The target is a putative bacterial pterin-4-alpha-carbinolamine dehydratase. The site is a largely helical surface where nonpolar side chains lie among glutamates.

Target sequence: MPPNRLTDEELETLSTRLPEWTSDGTTLSREFRFADFAAAFGFMSEVAEIAESLDHHPDWSNSWNRVAVSLTTHSAGGLTLLDLALAEAMDELAGRVPGGPTPDA

The binder is a 120-residue nanobody, which starts as: EVQLLESGGGEVQPGGSLRLSCAASGFLLRWYKMSWYRQAPGKQREWVSVIDFQLDTDYAESVKGRFTISRDNAKNTLYLQMSSLRAEDTAVYYCAKEVLGGGGGLDLYWGQGTLVTVKP

This is the structural model for those sequences.
């Protein structure tokens, strides 16, 4: 069964739960910056494994040490639990990758 | 760097209960499908149960109603609560993490296993 779109109440919690992410109500966006390309690519490789496990994949790009991410559930026309889960996983993984992003960097 | 460490096996009488644990390191267990498998002497390893990130579970017919899979995200640990144990449940129990395989199929990372012996 496809996941339902987040409720208005759940959408209102996003700024607290995901303070590093920006949302327009239908997408979640964040740019991660790492020490170098190896760290950025290592992050992407770990995220890819989780994305496959969730059967839910990001729209993203990489340029040198930066990874730009946009999350949405196209089949639902907006944000679902899967987008929230992947955003939370990315935040946790970025904090564990050597050379990972620092706040304000 | 992925490691899975099963524990909690032992000897038990028929009708008894055991709780198996699988401590995970090197990955965040909550984001993956995690499974229990078992292998009785002389038999192929068989699937027992699975839990996904949404806590949806499924069980092999032979264990439904007797076994419960669960996890503790804070401890990064998977559990299998076994009750109403029978002699045919005697096996080495393994926890497993699903990963992408190089041949385009799923691979499973296995722990070392923990032996459960149900006395006749």

All structures and binding outcomes here are computed, not measured. Numbering runs sequentially along each chain rather than by an antibody scheme. Each step modifies the incumbent, the best design so far.

## Step 1: W31F/F53H

Problem: Would W31F/F53H disrupt binding to the target?

Solution: Yes, predicted binding weakens. In the incumbent, Trp31 of CDR1 rests against target Ile50, Ala85, Glu88 and Ala89 and hydrogen-bonds to Glu92, while Phe53 of CDR2 covers target Leu54, Leu82 and Ala85. The variant cannot be placed reliably. Reduced nonpolar surface may matter, but neither substitution can be blamed alone, and both are dropped.

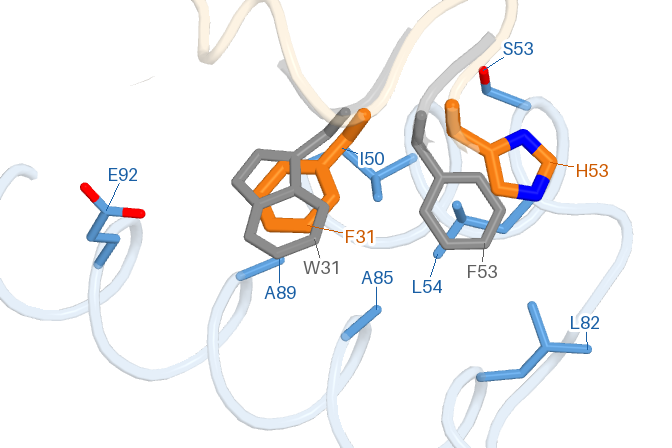
W31F/F53H near target Ile50, Leu54, Ala85 and Glu92, with old side chains gray, new ones orange and target residues blue. These views use one predicted model apiece and draw its polar contacts as dashes; a bond that most other predictions lack is treated as absent in the text.

## Step 2: L28K/L100Y

Problem: Is L28K/L100Y bad news for binding?

Solution: No, the prediction is neutral. Leu28 of CDR1 lies against target Glu92 and Arg96, and Leu100 of CDR3 against target Glu52. Their replacements only graze Arg96 and Glu52, though new packing by binder Trp31 and Val99 may compensate. The incumbent stays.

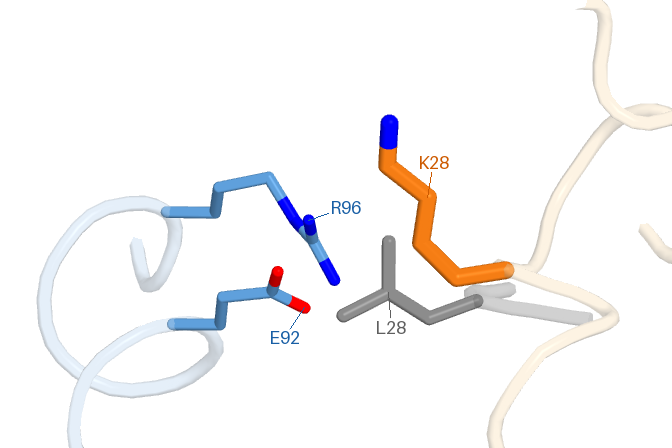
L28K beside target Glu92 and Arg96.

## Step 3: F53R/V99T

Problem: The claim is that F53R/V99T binds better than the incumbent. Agree or disagree?

Solution: Disagree; it is predicted to be about equal. Binder Arg53 keeps contact with target Leu54 but loses Leu82 and Ala85. In CDR3, Thr99 adds a hydrogen bond to target Glu49, possibly offsetting that loss. Neither substitution is kept.

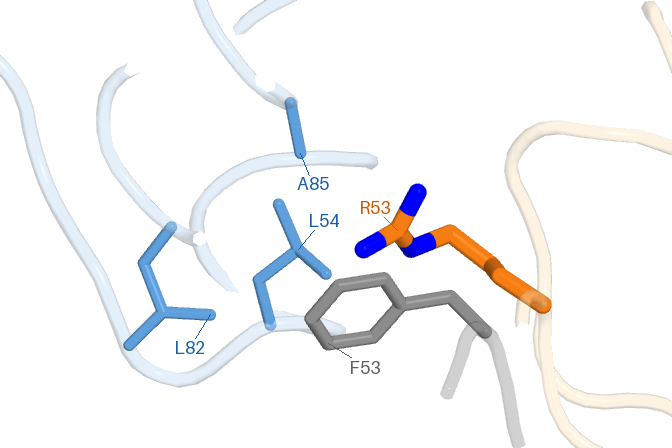
F53R beside target Leu54, Leu82 and Ala85.

## Step 4: K97P

Problem: Would K97P disrupt binding?

Solution: Yes, modelled binding falls. Lys97 of CDR3 forms a salt bridge with target Glu49. Proline removes the charge and constrains the backbone, either of which could explain why no dependable complex emerges. Lysine stays.

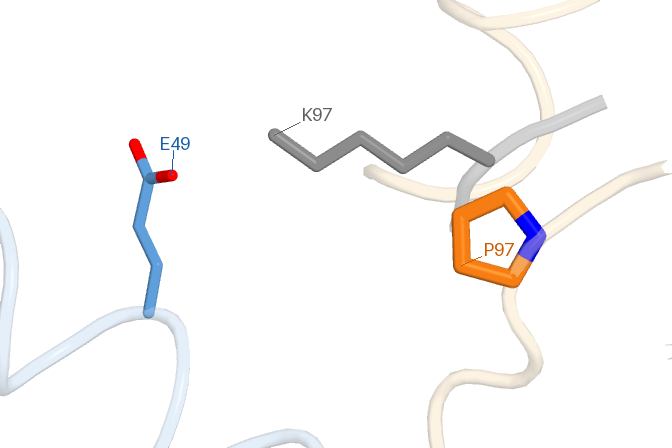
K97P beside target Glu49.

## Step 5: L28H/K97Y

Problem: Is L28H/K97Y bad news for binding?

Solution: Yes, predicted binding suffers, and the binder's placement is uncertain. Tyrosine, like proline, cannot form the salt bridge to target Glu49, which suggests that the charge matters. Replacing binder Leu28 beside target Glu92 and Arg96 may also contribute. Both substitutions are dropped.

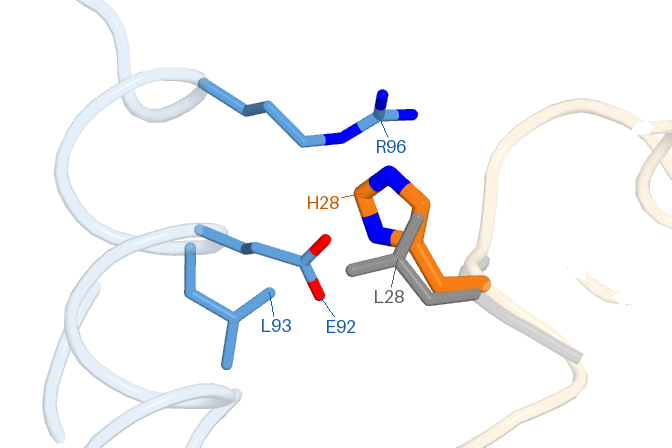
L28H, laid onto the earlier design's pose, near target Glu92, Leu93 and Arg96.

## Step 6: L100G

Problem: The claim is that L100G improves on the incumbent. Agree or disagree?

Solution: Disagree; computed binding is about equal. Binder Leu100 leans on target Glu52, whereas glycine makes no lasting contact, so that packing seems worth little in this design. The incumbent stays.

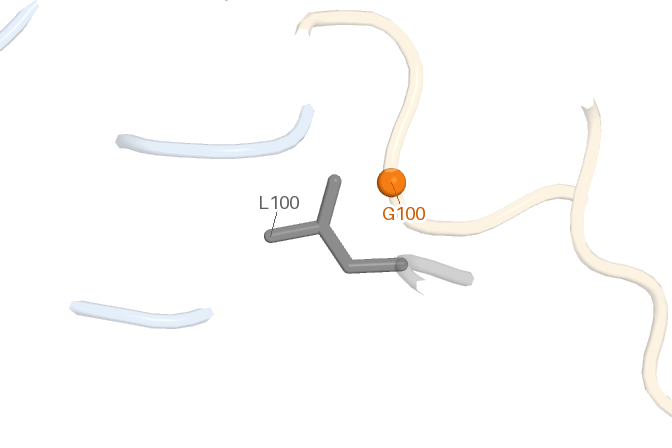
L100G, with the old binder laid onto the new pose and no target residue close enough to draw.

## Step 7: W31F/Q54L

Problem: Would W31F/Q54L disrupt binding?

Solution: No, it enhances predicted binding. Binder Phe31 gives up tryptophan's hydrogen bonds but still fits against target Ile50, Glu88, Ala89 and Glu92. In CDR2, Leu54 settles onto target Leu81, which glutamine only brushed, a plausible hydrophobic gain. Binder Glu98 also gains a hydrogen bond to target Ser53, and binder Leu100 a backbone hydrogen bond to target Glu49. The substitutions share the credit and both carry forward.

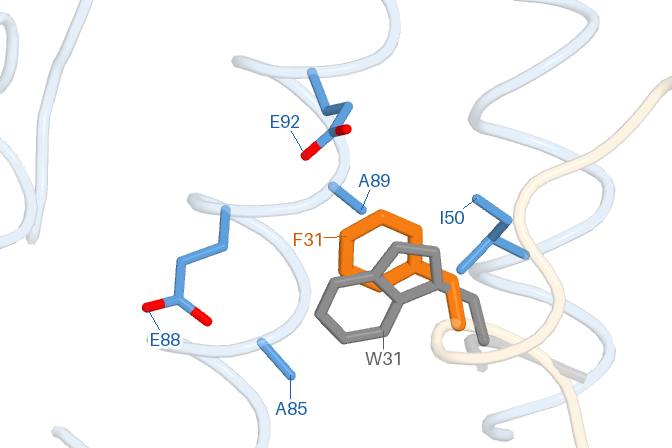
W31F among target Ile50, Ala85, Glu88, Ala89 and Glu92.

## Step 8: L29F

Problem: Is L29F bad news for binding?

Solution: No, good news: predicted binding rises sharply. Neither residue at this CDR1 position holds a steady contact with the target. Nearby, binder Leu28 shifts from target Glu92 to the nonpolar Leu93, and binder Tyr32 gains packing against target Ser53. Phenylalanine may reshape the loop, though the contacts do not readily explain so large a gain. The variant becomes the incumbent.

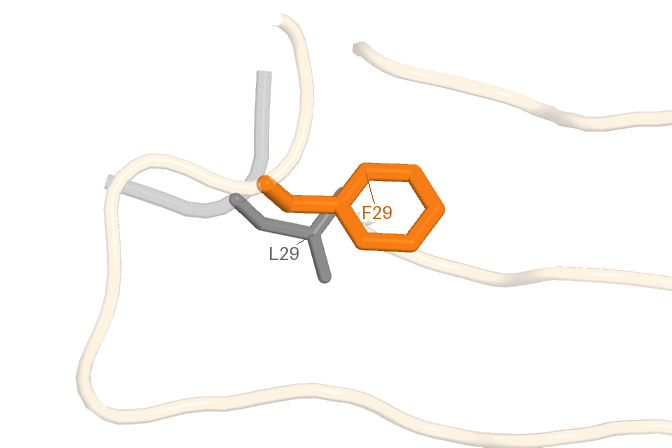
L29F, with no target residue close enough to draw.

## Step 9: L100G

Problem: The claim is that L100G improves on this new incumbent. Agree or disagree?

Solution: Disagree; it is predicted to bind worse. Binder Leu100 now sits against target Ala48 and Glu49, with a backbone hydrogen bond to Glu49, while glycine merely skims Glu52 and Ser53. The substitution that was neutral in step 6 apparently has more to remove now. Leucine stays.

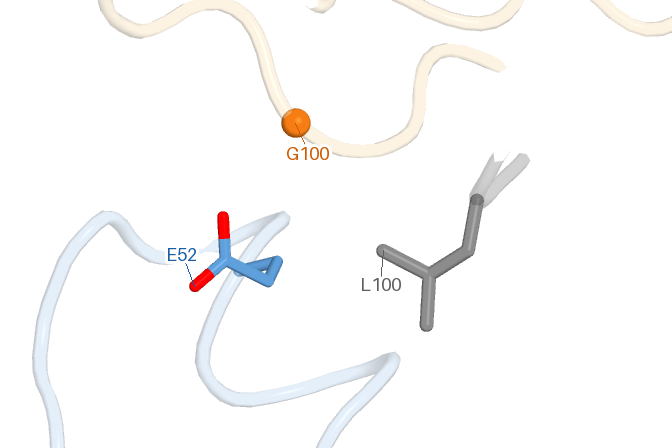
L100G near target Glu52, with the old binder laid onto the new pose.

## Step 10: K33L

Problem: Would K33L disrupt binding?

Solution: Yes, computed binding weakens. This CDR1 position keeps its backbone hydrogen bond to target Ser53, but binder Leu54 loses contact with target Leu82. The cost may therefore be indirect. Lysine stays.

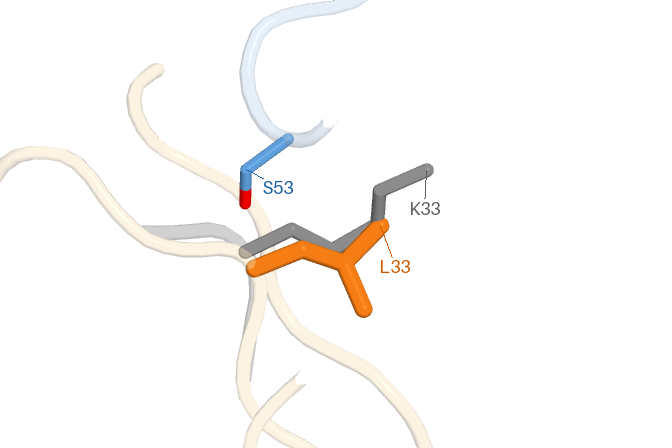
K33L beside target Ser53.

## Step 11: K33D/L106R

Problem: Is K33D/L106R bad news for binding?

Solution: Yes, predicted binding suffers badly. Binder Asp33 loses the backbone hydrogen bond to target Ser53, and Arg106 in CDR3 abandons leucine's contact with target Glu52. Binder Leu100 also loses its packing against target Ala48 and its backbone bond to Glu49, suggesting a wider disturbance. The pair is dropped.

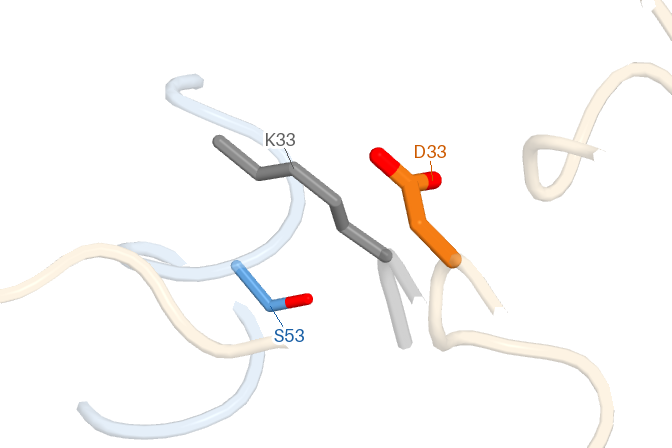
K33D beside target Ser53.

## Step 12: L28I/L54Y

Problem: The claim is that L28I/L54Y makes a better binder. Agree or disagree?

Solution: Disagree; modelled binding is far worse. Binder Ile28 retains target Leu93 and Arg96 and adds Glu92. Binder Leu54, however, nestles among target Pro3, Leu81 and Leu82, and tyrosine only grazes Pro3 and Leu82. Binder Tyr32, Leu100 and Leu106 lose contacts too. The bulkier ring may fit poorly, but its effect is not isolated. The incumbent stays.

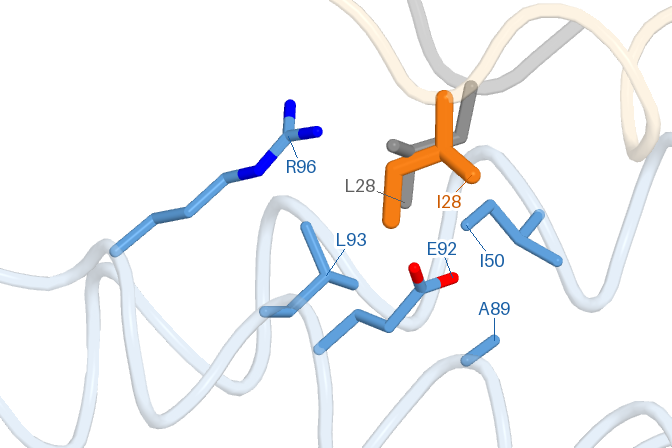
L28I among target Ile50, Ala89, Glu92, Leu93 and Arg96.

## Step 13: D52N/V99R

Problem: Would D52N/V99R disrupt binding?

Solution: No, it enhances predicted binding. Position 52 in CDR2 has no stable target contact before or after, and binder Arg99 touches target Glu49 less than valine did, so contacts do not explain the gain. Both substitutions make the binder more positive, which may suit this glutamate-rich site. Both carry forward.

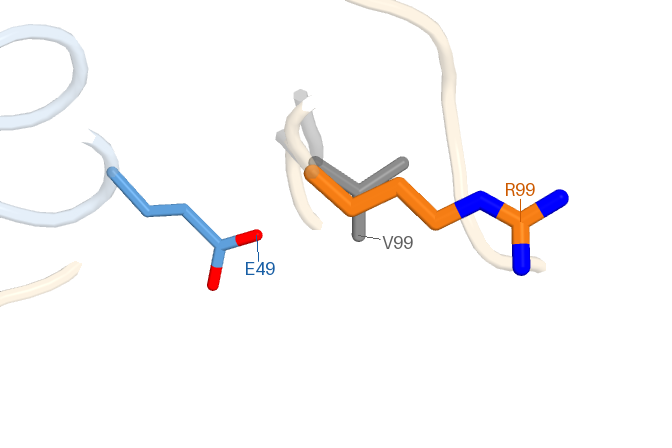
V99R beside target Glu49.

## Step 14: R99G/L100G

Problem: Is R99G/L100G bad news for binding?

Solution: Yes, computed binding suffers. Binder Gly99 loses arginine's light touch on target Glu49, and Gly100 loses leucine's packing against target Ala48 and Glu49 along with the backbone hydrogen bond. Adjacent glycines may also loosen CDR3. The incumbent stays.

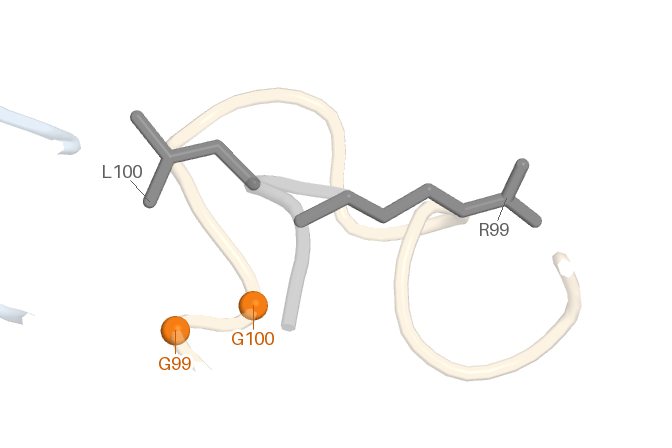
R99G/L100G, with the old binder laid onto the new pose and no target residue close enough to draw.

## Step 15: F31V

Problem: The claim is that F31V binds better than the incumbent. Agree or disagree?

Solution: Disagree; the prediction is about equal. Binder Phe31 covers target Ile50, Ala85, Glu88 and Ala89, while valine meets target Ile50 and Leu54. Binder Arg30 loses its salt bridge to target Glu92, but binder Leu28 moves onto Ala89 and Glu92, and binder Phe53 reaches target Leu81. Neighbors seem to compensate for the smaller side chain. Phenylalanine stays.

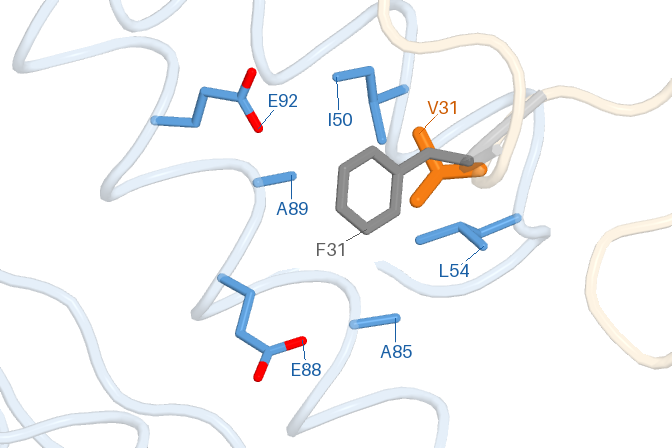
F31V among target Ile50, Leu54, Ala85, Glu88, Ala89 and Glu92.

## Step 16: Y32H/L100Y

Problem: Would Y32H/L100Y disrupt binding?

Solution: Yes, predicted binding falls. In CDR1, His32 still lies against target Glu49 and Ile50 but lacks tyrosine's hydrogen bond to Glu49 and contact with Ser53. Binder Tyr100 keeps leucine's contacts and adds target Glu52, which binder Leu106 loses. The missing hydrogen bond is a plausible cause, though the pair cannot be separated. Neither is kept.

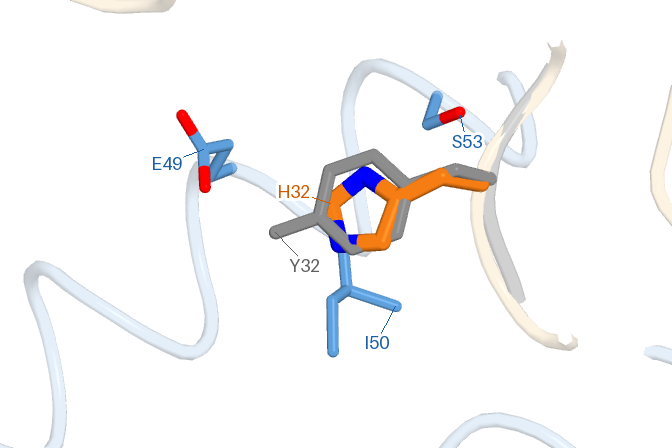
Y32H beside target Glu49, Ile50 and Ser53.

## Step 17: E98Q

Problem: Is E98Q bad news for binding?

Solution: No, the computed news is neutral. Glu98 in CDR3 only brushes target Glu49, Glu52 and Ser53. Glutamine rests against Glu52, as binder Leu100 now does, while binder Leu106 lets go of it. Removing a negative charge is apparently not enough here, and the incumbent stays.

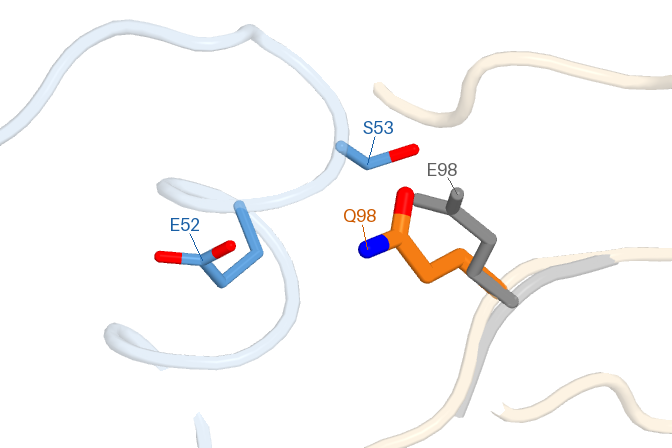
E98Q beside target Glu52 and Ser53.

## Step 18: Y32P/L100Q

Problem: The claim is that Y32P/L100Q makes a better binder. Agree or disagree?

Solution: Disagree; it is predicted to bind far worse, with no trustworthy placement. Binder Tyr32 and Leu100 both grip target Glu49 in the incumbent. Proline removes the ring and hydroxyl and may distort CDR1, while glutamine puts a polar group where leucine met target Ala48. Either could contribute, and both are dropped.

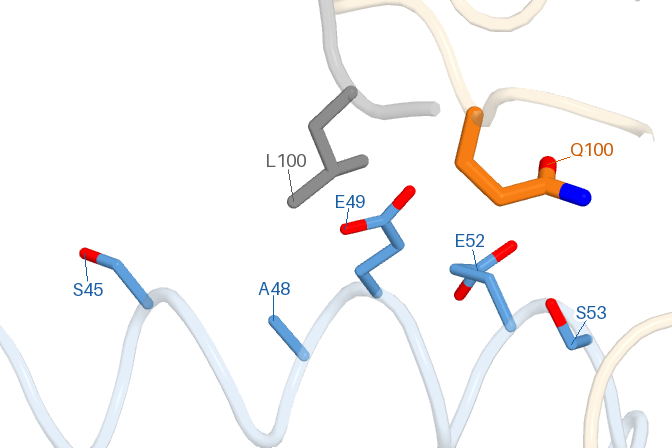
L100Q near target Ser45, Ala48, Glu49, Glu52 and Ser53.

## The resulting design

The best design is the incumbent from step 13. It carries L29F/W31F/D52N/Q54L/V99R, has a confidently modelled interface, and is predicted to bind far better than the start.

Its sequence is: EVQLLESGGGEVQPGGSLRLSCAASGFLFRFYKMSWYRQAPGKQREWVSVINFLLDTDYAESVKGRFTISRDNAKNTLYLQMSSLRAEDTAVYYCAKERLGGGGGLDLYWGQGTLVTVKP

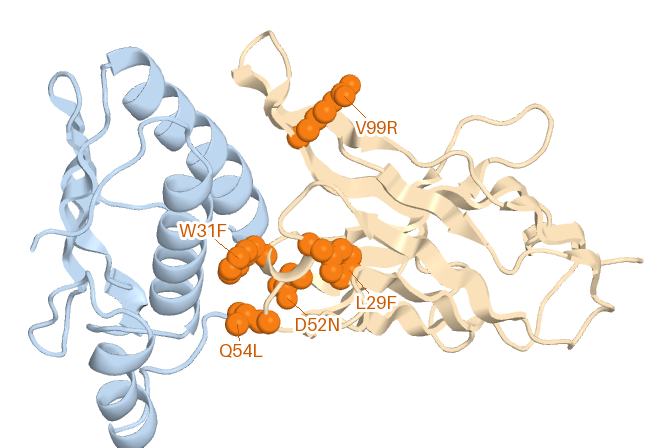
The whole final complex, with the target pale blue, the binder pale orange and side chains that differ from the start as orange spheres.

## What this target wants

The predictions favor hydrophobic side chains over the target's nonpolar patch. Binder Leu28 meets target Ile50 and Leu93, binder Phe31 meets target Ile50, Ala85 and Ala89, and binder Leu54 meets target Pro3, Leu81 and Leu82. Valine serves about as well at binder position 31, and Phe53 seems replaceable. Phenylalanine is strongly favored over leucine at binder position 29, despite making no steady target contact.

Around target Glu49, they favor a salt bridge from binder Lys97, a hydrogen bond from Tyr32, and packing with a backbone hydrogen bond from Leu100. Alongside, binder Lys33 and Leu106 hold target Ser53 and Glu52, respectively. A more positive binder may help, as with D52N/V99R, but not at every position.

The predictions argue against replacing binder Lys97 or Lys33, and against glycine at position 100 once leucine engages target Ala48 and Glu49. On the weaker evidence of paired substitutions, they also disfavor replacing binder Tyr32 or putting a bulky tyrosine at binder position 54.